The target is Activator of Hsp90 ATPase homologue 1/2-like C-terminal domain-containing protein.

Target sequence: MNRQENDTTVSDREVVSVRVVNAPKELVFKAWTDPVHLQLWWGPKGFTNTFYEFDLKPGGNWRFTMHGPDGTDHPNHSVFVEILKPERLVFDHISGHVFRVTATFEEESSNRTKVTFRMLFESLQEFEKAEKYVIEGNEQNFDKLEAELKRMSG

Starting minibinder sequence: MRRRGETEEERRRRLEEEIRDARAQLAFEEMFPPTFKSEEDKVRYLYRRFLRLAIDEALEPPPDVTLEVFRRLLEAEGTDDAEEIFRAVMGLER

Predicted structure:
Amino acid sequence: MNRQENDTTVSDREVVSVRVVNAPKELVFKAWTDPVHLQLWWGPKGFTNTFYEFDLKPGGNWRFTMHGPDGTDHPNHSVFVEILKPERLVFDHISGHVFRVTATFEEESSNRTKVTFRMLFESLQEFEKAEKYVIEGNEQNFDKLEAELKRMSG
Amino acid sequence: MRRRGETEEERRRRLEEEIRDARAQLAFEEMFPPTFKSEEDKVRYLYRRFLRLAIDEALEPPPDVTLEVFRRLLEAEGTDDAEEIFRAVMGLER
Repeated sequence: MNRQENDTTVSDREVVSVRVVNAPKELVFKAWTDPVHLQLWWGPKGFTNTFYEFDLKPGGNWRFTMHGPDGTDHPNHSVFVEILKPERLVFDHISGHVFRVTATFEEESSNRTKVTFRMLFESLQEFEKAEKYVIEGNEQNFDKLEAELKRMSG
Repeated sequence: MRRRGETEEERRRRLEEEIRDARAQLAFEEMFPPTFKSEEDKVRYLYRRFLRLAIDEALEPPPDVTLEVFRRLLEAEGTDDAEEIFRAVMGLER
């Protein structure tokens, strides 16, 4: 029995990015859930944000525009699914390509948190299109999160 | 390709970073399509995407394909797809 062939499940359509950051998980969770902070670091290198809605509850809208370094505007709409403070945040990206994000925050030590960022795509085809390209963007996003956490710790 | 005073190792690291940045930008644009207020903004965006495709392939962007030349190529091909122009100009099949 081939375990990979029998697992036609969620794992086959999921990109997982992990970073251990130097902050307690309550602060990391705040960086992800307080729009004052989130809007400063969300997105890859060179992107900025304007938030229009950030209704942090199951079913609540997160509507914003990302502004690219070339002057492009990228409207985004997500819907929150689960908020388990300070351990997990789940939301569905529903504008353009559809995917679910699960972010988890696990204490590694008193001032270090393992952040796991999971992107679950609607189909294997969508996963295969995205896989090679999203990893670097997620790493850049983590770099910005680390910078924001340093500013928050001042 | 090599900048003045740059070692081969420094050149390699710089190129690797440029490729990673271009790849991240290209992926973001696929996942989060932009909108445009004018046709001119759209053409400028498509040209920058064309340049990033060259970097992603570890190629120097062709210097004779300026924004104005690129605009004419889009018109001639009847397309809004920067990758289609890139493949045509660089002689890449697919």

All structures and binding effects described here are computed predictions, and none has been measured.

The first variant combines R52E and D56E, and its predicted hold on the target is looser than that of the starting sequence. In the binder's second helix, Arg52 forms a salt bridge with target Asp70, while Asp56 only grazes target Tyr133. Glutamate at 52 would turn an attraction into a repulsion, a plausible cause, although the changes come together and the variant cannot be placed reliably on the target. The start remains the parent sequence, on which the next variant is built.

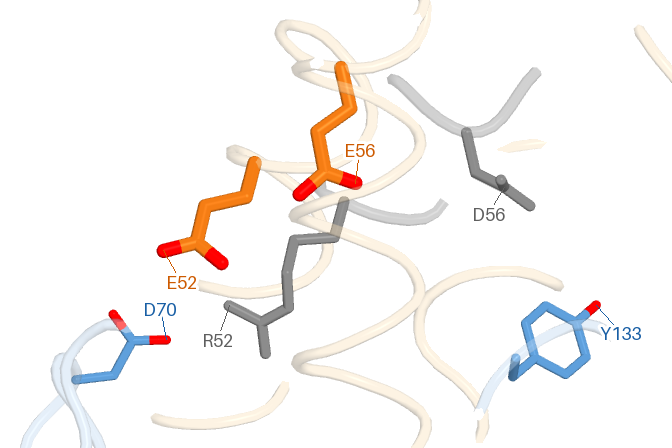
R52E and D56E, laid onto the parent's pose near target Asp70 and Tyr133, with old side chains in gray, new ones in orange and target residues in blue. These views use one predicted model apiece and draw its polar contacts as dashes; only those that persist from model to model count as bonds in the text.

For this binder, F28W helps predicted binding. Phe28, in the first helix, rests against target Pro44, Phe47, Met66 and His74. Tryptophan keeps Pro44, Phe47 and Met66 and trades His74 for Gly43, so its broader ring probably fills this largely nonpolar patch better. Its binder neighbors gain as well: Ala27 reaches target Val134, Met31 reaches target Met119, and Glu30 adds a hydrogen bond to target His97. F28W joins the parent sequence.

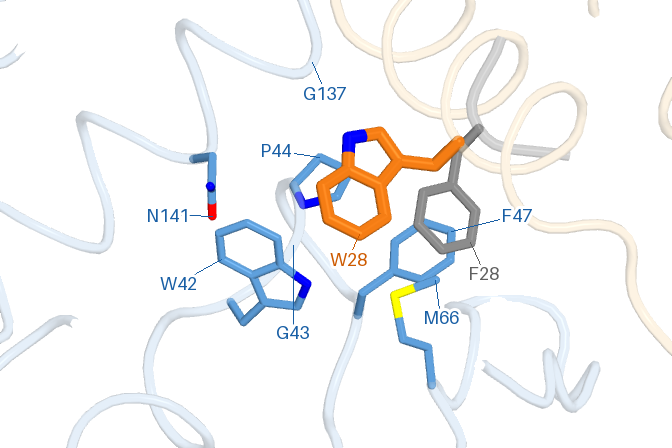
F28W among target Trp42, Gly43, Pro44, Phe47 and Met66.

With W28Y and P34S, the modelled interaction is severely undermined. Tyrosine offers a smaller ring and a polar hydroxyl where binder Trp28 covers target Pro44, Phe47 and Met66. In the binder's following loop, serine replaces a rigid proline that leans on target His74. No dependable bound structure emerges, and lost packing, a floppier loop or both could be responsible.

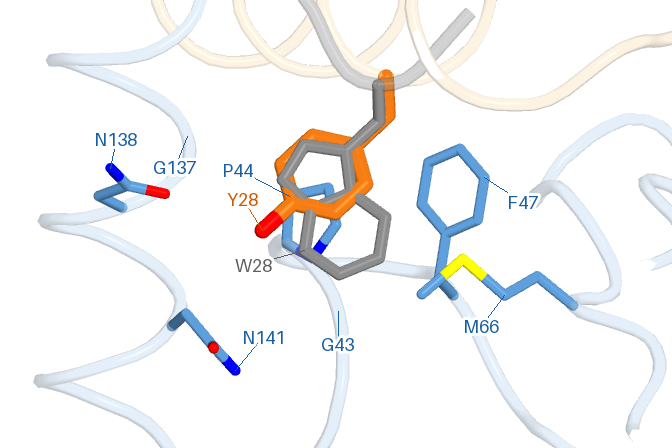
W28Y beside target Gly43, Pro44, Phe47 and Met66.

Assessed with W28H alone, the binder is predicted to fall far short of the parent sequence. Its position on the target becomes uncertain. Histidine is smaller and more polar than tryptophan, and presumably cannot cover the surface around target Phe47 and Met66. Taken with the phenylalanine and tyrosine results, this suggests that a ring is not enough here: size and hydrophobicity matter. The binder keeps Trp28.

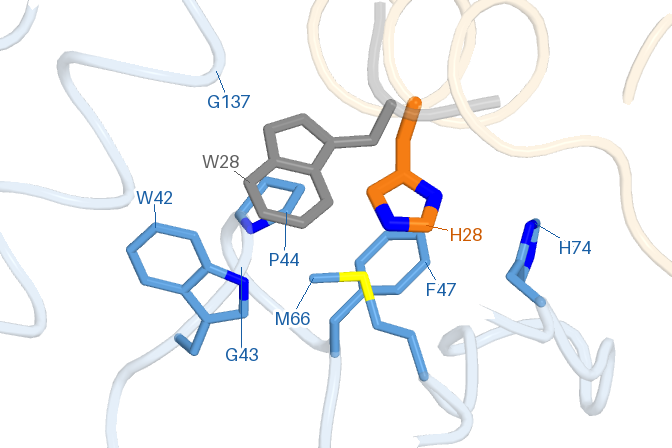
W28H with target Pro44, Phe47, Met66 and His74.

Computed binding after F32V and R48E is worse than that of the parent sequence. Binder Phe32 reaches from the loop to target Met66, Asn76, His93 and Phe99. Valine preserves the backbone hydrogen bond to target His74, but its short side chain meets only His74 and Asn76. In the second helix, Glu48 gives up the arginine's salt bridge to target Asp70 and finds no lasting partner. Either loss could matter, and neither change is kept.

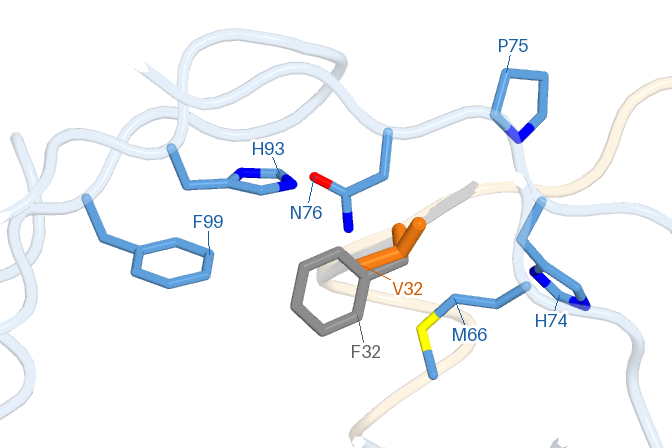
F32V near target Met66, His74, Asn76, His93 and Phe99.

The M31Q and R52Q changes seem to hurt predicted binding badly. Binder Met31, at the end of the first helix, sits in a hydrophobic pocket formed by target Phe99, Met119, Phe121 and Val134. Burying a polar amide there is likely to be costly, and a neutral Gln52 cannot form a salt bridge with target Asp70. The variant has no reliable placement, and the two effects cannot be separated. The parent sequence stands.

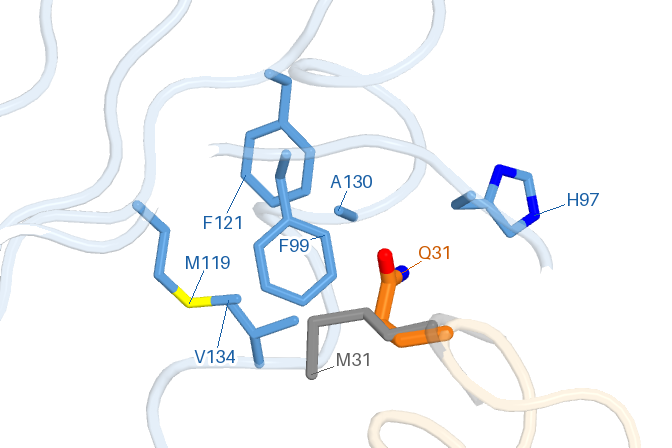
M31Q among target Phe99, Met119, Phe121 and Val134.

The next changes are M31L and T35H, and the binder's predicted hold is tighter. Leu31 touches the same target pocket residues as methionine did. In the binder's loop, His35 retains threonine's backbone-to-backbone hydrogen bond with target Asp73 and its contact with target Pro75. Leucine is less flexible than methionine and may cost less to hold in place, but the contacts neither explain the gain nor assign it to one change. Both enter the parent sequence.

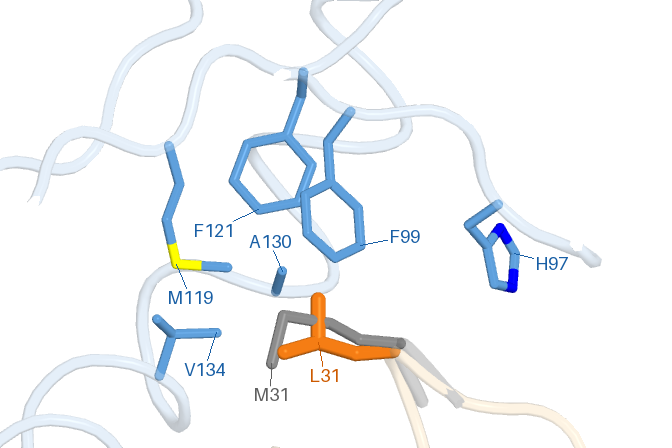
M31L with target Phe99, Met119, Phe121 and Val134.

For this binder, A24W with P34Q greatly hinders predicted binding. Binder Ala24 lies where the first helix runs close to target Glu136 and Gln140, probably leaving too little room for tryptophan. Glutamine meanwhile removes the loop proline that touches target His74. With no trustworthy model of the complex, crowding is only one possible explanation. Both changes are dropped.

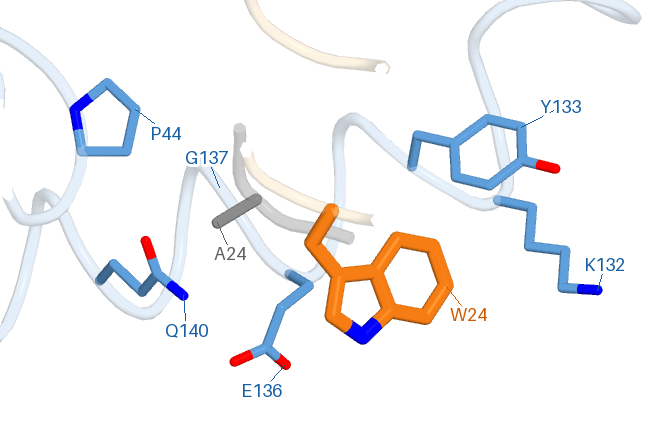
A24W near target Pro44, Tyr133, Glu136 and Gln140.

Due to E29Y, the computed interaction is strongly undermined. Binder Glu29, in the first helix, sits near the similarly charged target Asp70, so replacing it looks attractive. Tyrosine even hydrogen-bonds to Asp70 and lies against target Phe47 and His74, while binder Arg20 gains a salt bridge to target Glu136. However, binder Arg23, Ala24 and Leu31 lose their respective contacts with target Glu136, Gln140 and Met119. The ring may shift the whole helix, spoiling more than it adds. Glu29 stays.

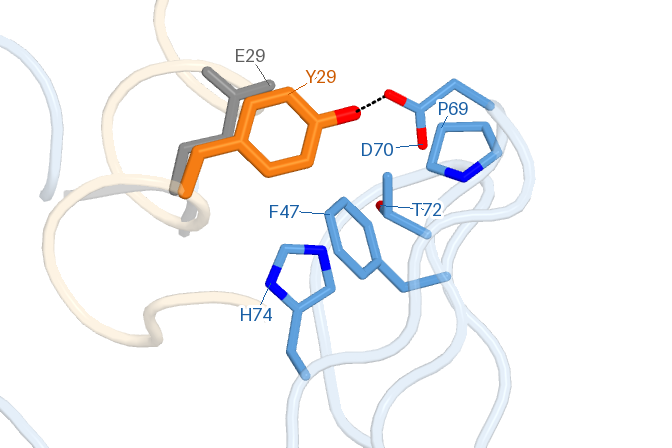
E29Y beside target Phe47, Asp70 and His74.

Assessed with D21M and E29R, the binder is expected to underperform the parent sequence by a wide margin. Binder Asp21, in the first helix, makes a salt bridge with target Lys45 and a hydrogen bond with target Gln140, interactions methionine cannot replace. Arginine at 29 might in principle attract target Asp70, but no convincing bound arrangement appears. Losing the aspartate or adding bulk at 29 could each contribute, and neither change goes forward.

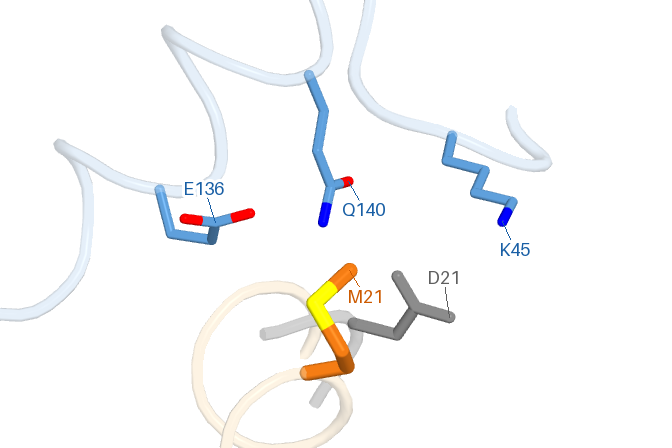
D21M with target Lys45, Glu136 and Gln140.

Predicted binding after E29M and R52E is far worse than that of the parent sequence. Binder Met29 settles against target Phe47 and His74, and binder Gln25 gains a hydrogen bond to the backbone of target Lys45. Yet the salt bridge from position 52 to target Asp70 disappears, and binder Arg23, Ala24 and Leu26 part from target Glu136, Gln140 and Tyr133, respectively. This echoes E29Y and hints at a displaced helix, though the charge reversal may share the blame. Both are discarded.

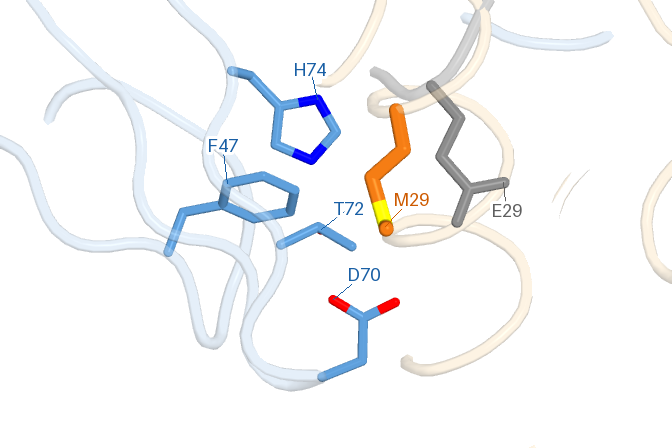
E29M near target Phe47, Asp70, Thr72 and His74.

The E30A change seems to hurt modelled binding. At this first-helix position, alanine preserves the backbone hydrogen bond to target His97 but no longer reaches target Lys129. Glutamate's length, and perhaps its negative charge near the lysine, appear useful, so the binder retains Glu30.

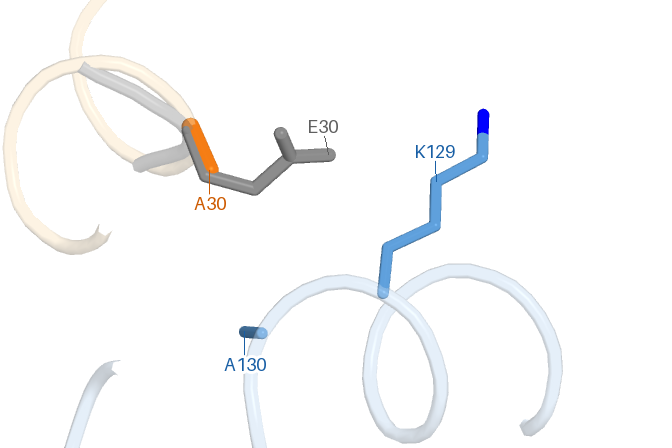
E30A beside target Lys129 and Ala130.

Another variant pairs L26V with A27R, and its predicted hold is much looser. Both parent residues lie in the first helix against target Tyr133, with Ala27 also touching target Val134. Arginine would bring a long, charged side chain into that close fit, while valine is shorter than leucine and less suited to a helix. Either might explain why the binder finds no well-defined position. The parent sequence is unchanged.

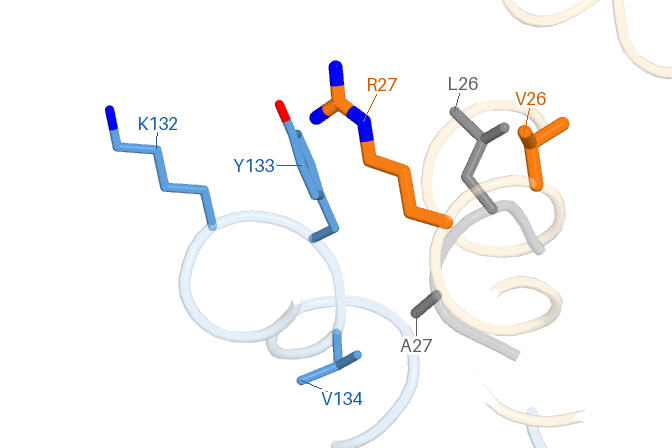
A27R and L26V with target Lys132, Tyr133 and Val134.

For this binder, A24Q sharply hinders predicted binding. Glutamine might seem a natural partner for target Glu136 and Gln140, which binder Ala24 touches, but the complex can no longer be modelled with confidence. Because this change comes alone, it is firmer evidence that space at 24 is limited, even with polar neighbors. Alanine remains.

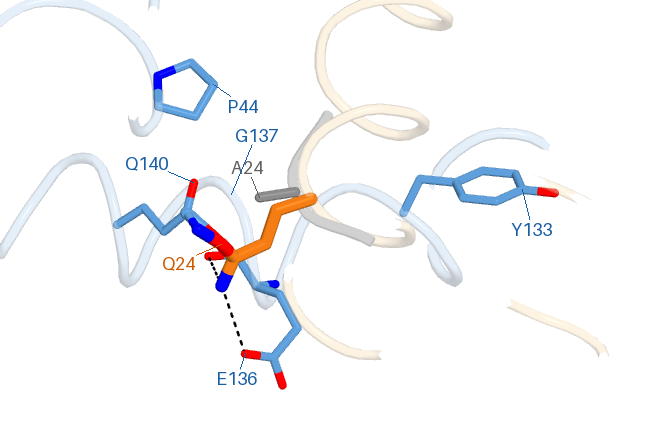
A24Q among target Pro44, Glu136, Gly137 and Gln140.

With A24V and F32V, the modelled interaction is heavily undermined. Binder Val24 adds contacts with target Pro44 and Gly137, and binder Arg20 forms a salt bridge with target Glu136. However, binder Arg23, Leu26 and Ala27 lose target Glu136, Tyr133 and Val134, respectively, as though valine wedges the helix away. In the loop, Val32 again misses target His93 and Phe99. Too much bulk at one site and too little at the other may both contribute, and neither change is retained.

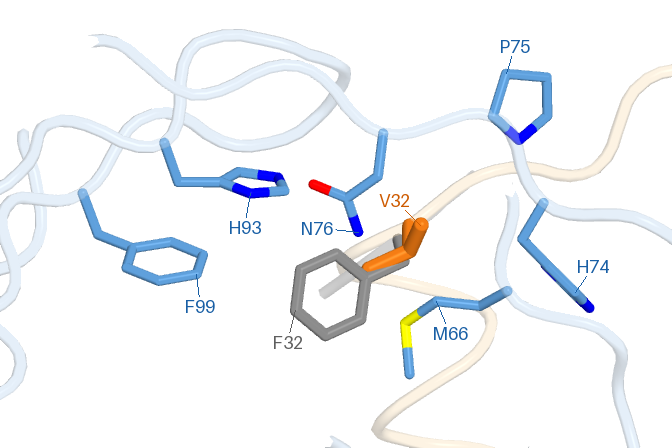
F32V beside target Met66, His74, Asn76, His93 and Phe99.

Assessed with H35T and D56A, the binder is predicted to outperform the parent sequence. The restored Thr35 keeps the backbone hydrogen bond to target Asp73 and rests against both Asp73 and Pro75. Binder Ala56 now sits against target Tyr133, plausibly because a methyl group suits that ring better than a carboxylate. Elsewhere, binder Arg23 gains a salt bridge to target Glu136, and binder Ala24 and Glu29 reach target Pro44 and His74, while binder Arg20 and Leu31 lose target Glu136 and Val134. Neither change can be credited alone, and both are kept.

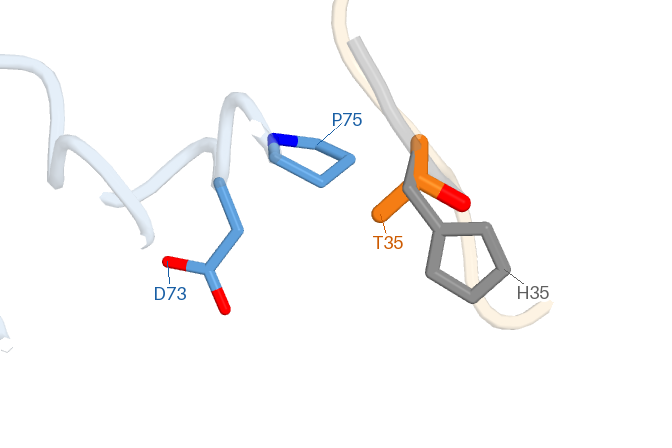
H35T with target Asp73 and Pro75.

This variant is the best overall. It differs from the start by F28W, M31L and D56A, has a confidently modelled interface, and is predicted to bind far better.

Final sequence: MRRRGETEEERRRRLEEEIRDARAQLAWEELFPPTFKSEEDKVRYLYRRFLRLAIAEALEPPPDVTLEVFRRLLEAEGTDDAEEIFRAVMGLER

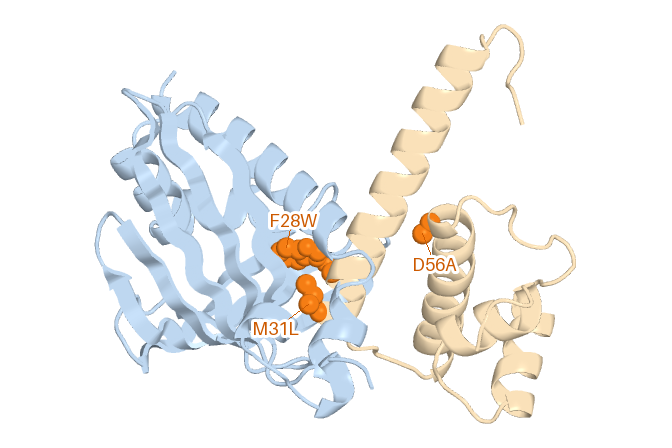
The whole final complex, with the target in pale blue, the binder in pale orange and the side chains changed by F28W, M31L and D56A as orange spheres.

Against this target, the predictions favor a hydrophobic center on the binder's first helix and adjoining loop. Tryptophan at 28, covering target Pro44, Phe47 and Met66, has the clearest support. Paired changes also point to a nonpolar residue such as leucine at 31 and to phenylalanine at 32, both near target Phe99. Close approaches favor alanine, most clearly at 24 and more tentatively at 27 and 56. The best loop keeps proline at 34 and a backbone hydrogen bond from 35 to target Asp73.

Around that center, the predictions favor complementary charges: binder Asp21 near target Lys45, binder Glu30 near target Lys129, and binder Arg48 and Arg52 facing target Asp70. They disfavor smaller or polar side chains in the center, acids at 48 or 52, and added bulk at 24 or 27. Glutamate at 29 fares better than every variant replacing it, despite its acidic neighbor, so a new local contact is best judged by whether the rest of the helix stays seated.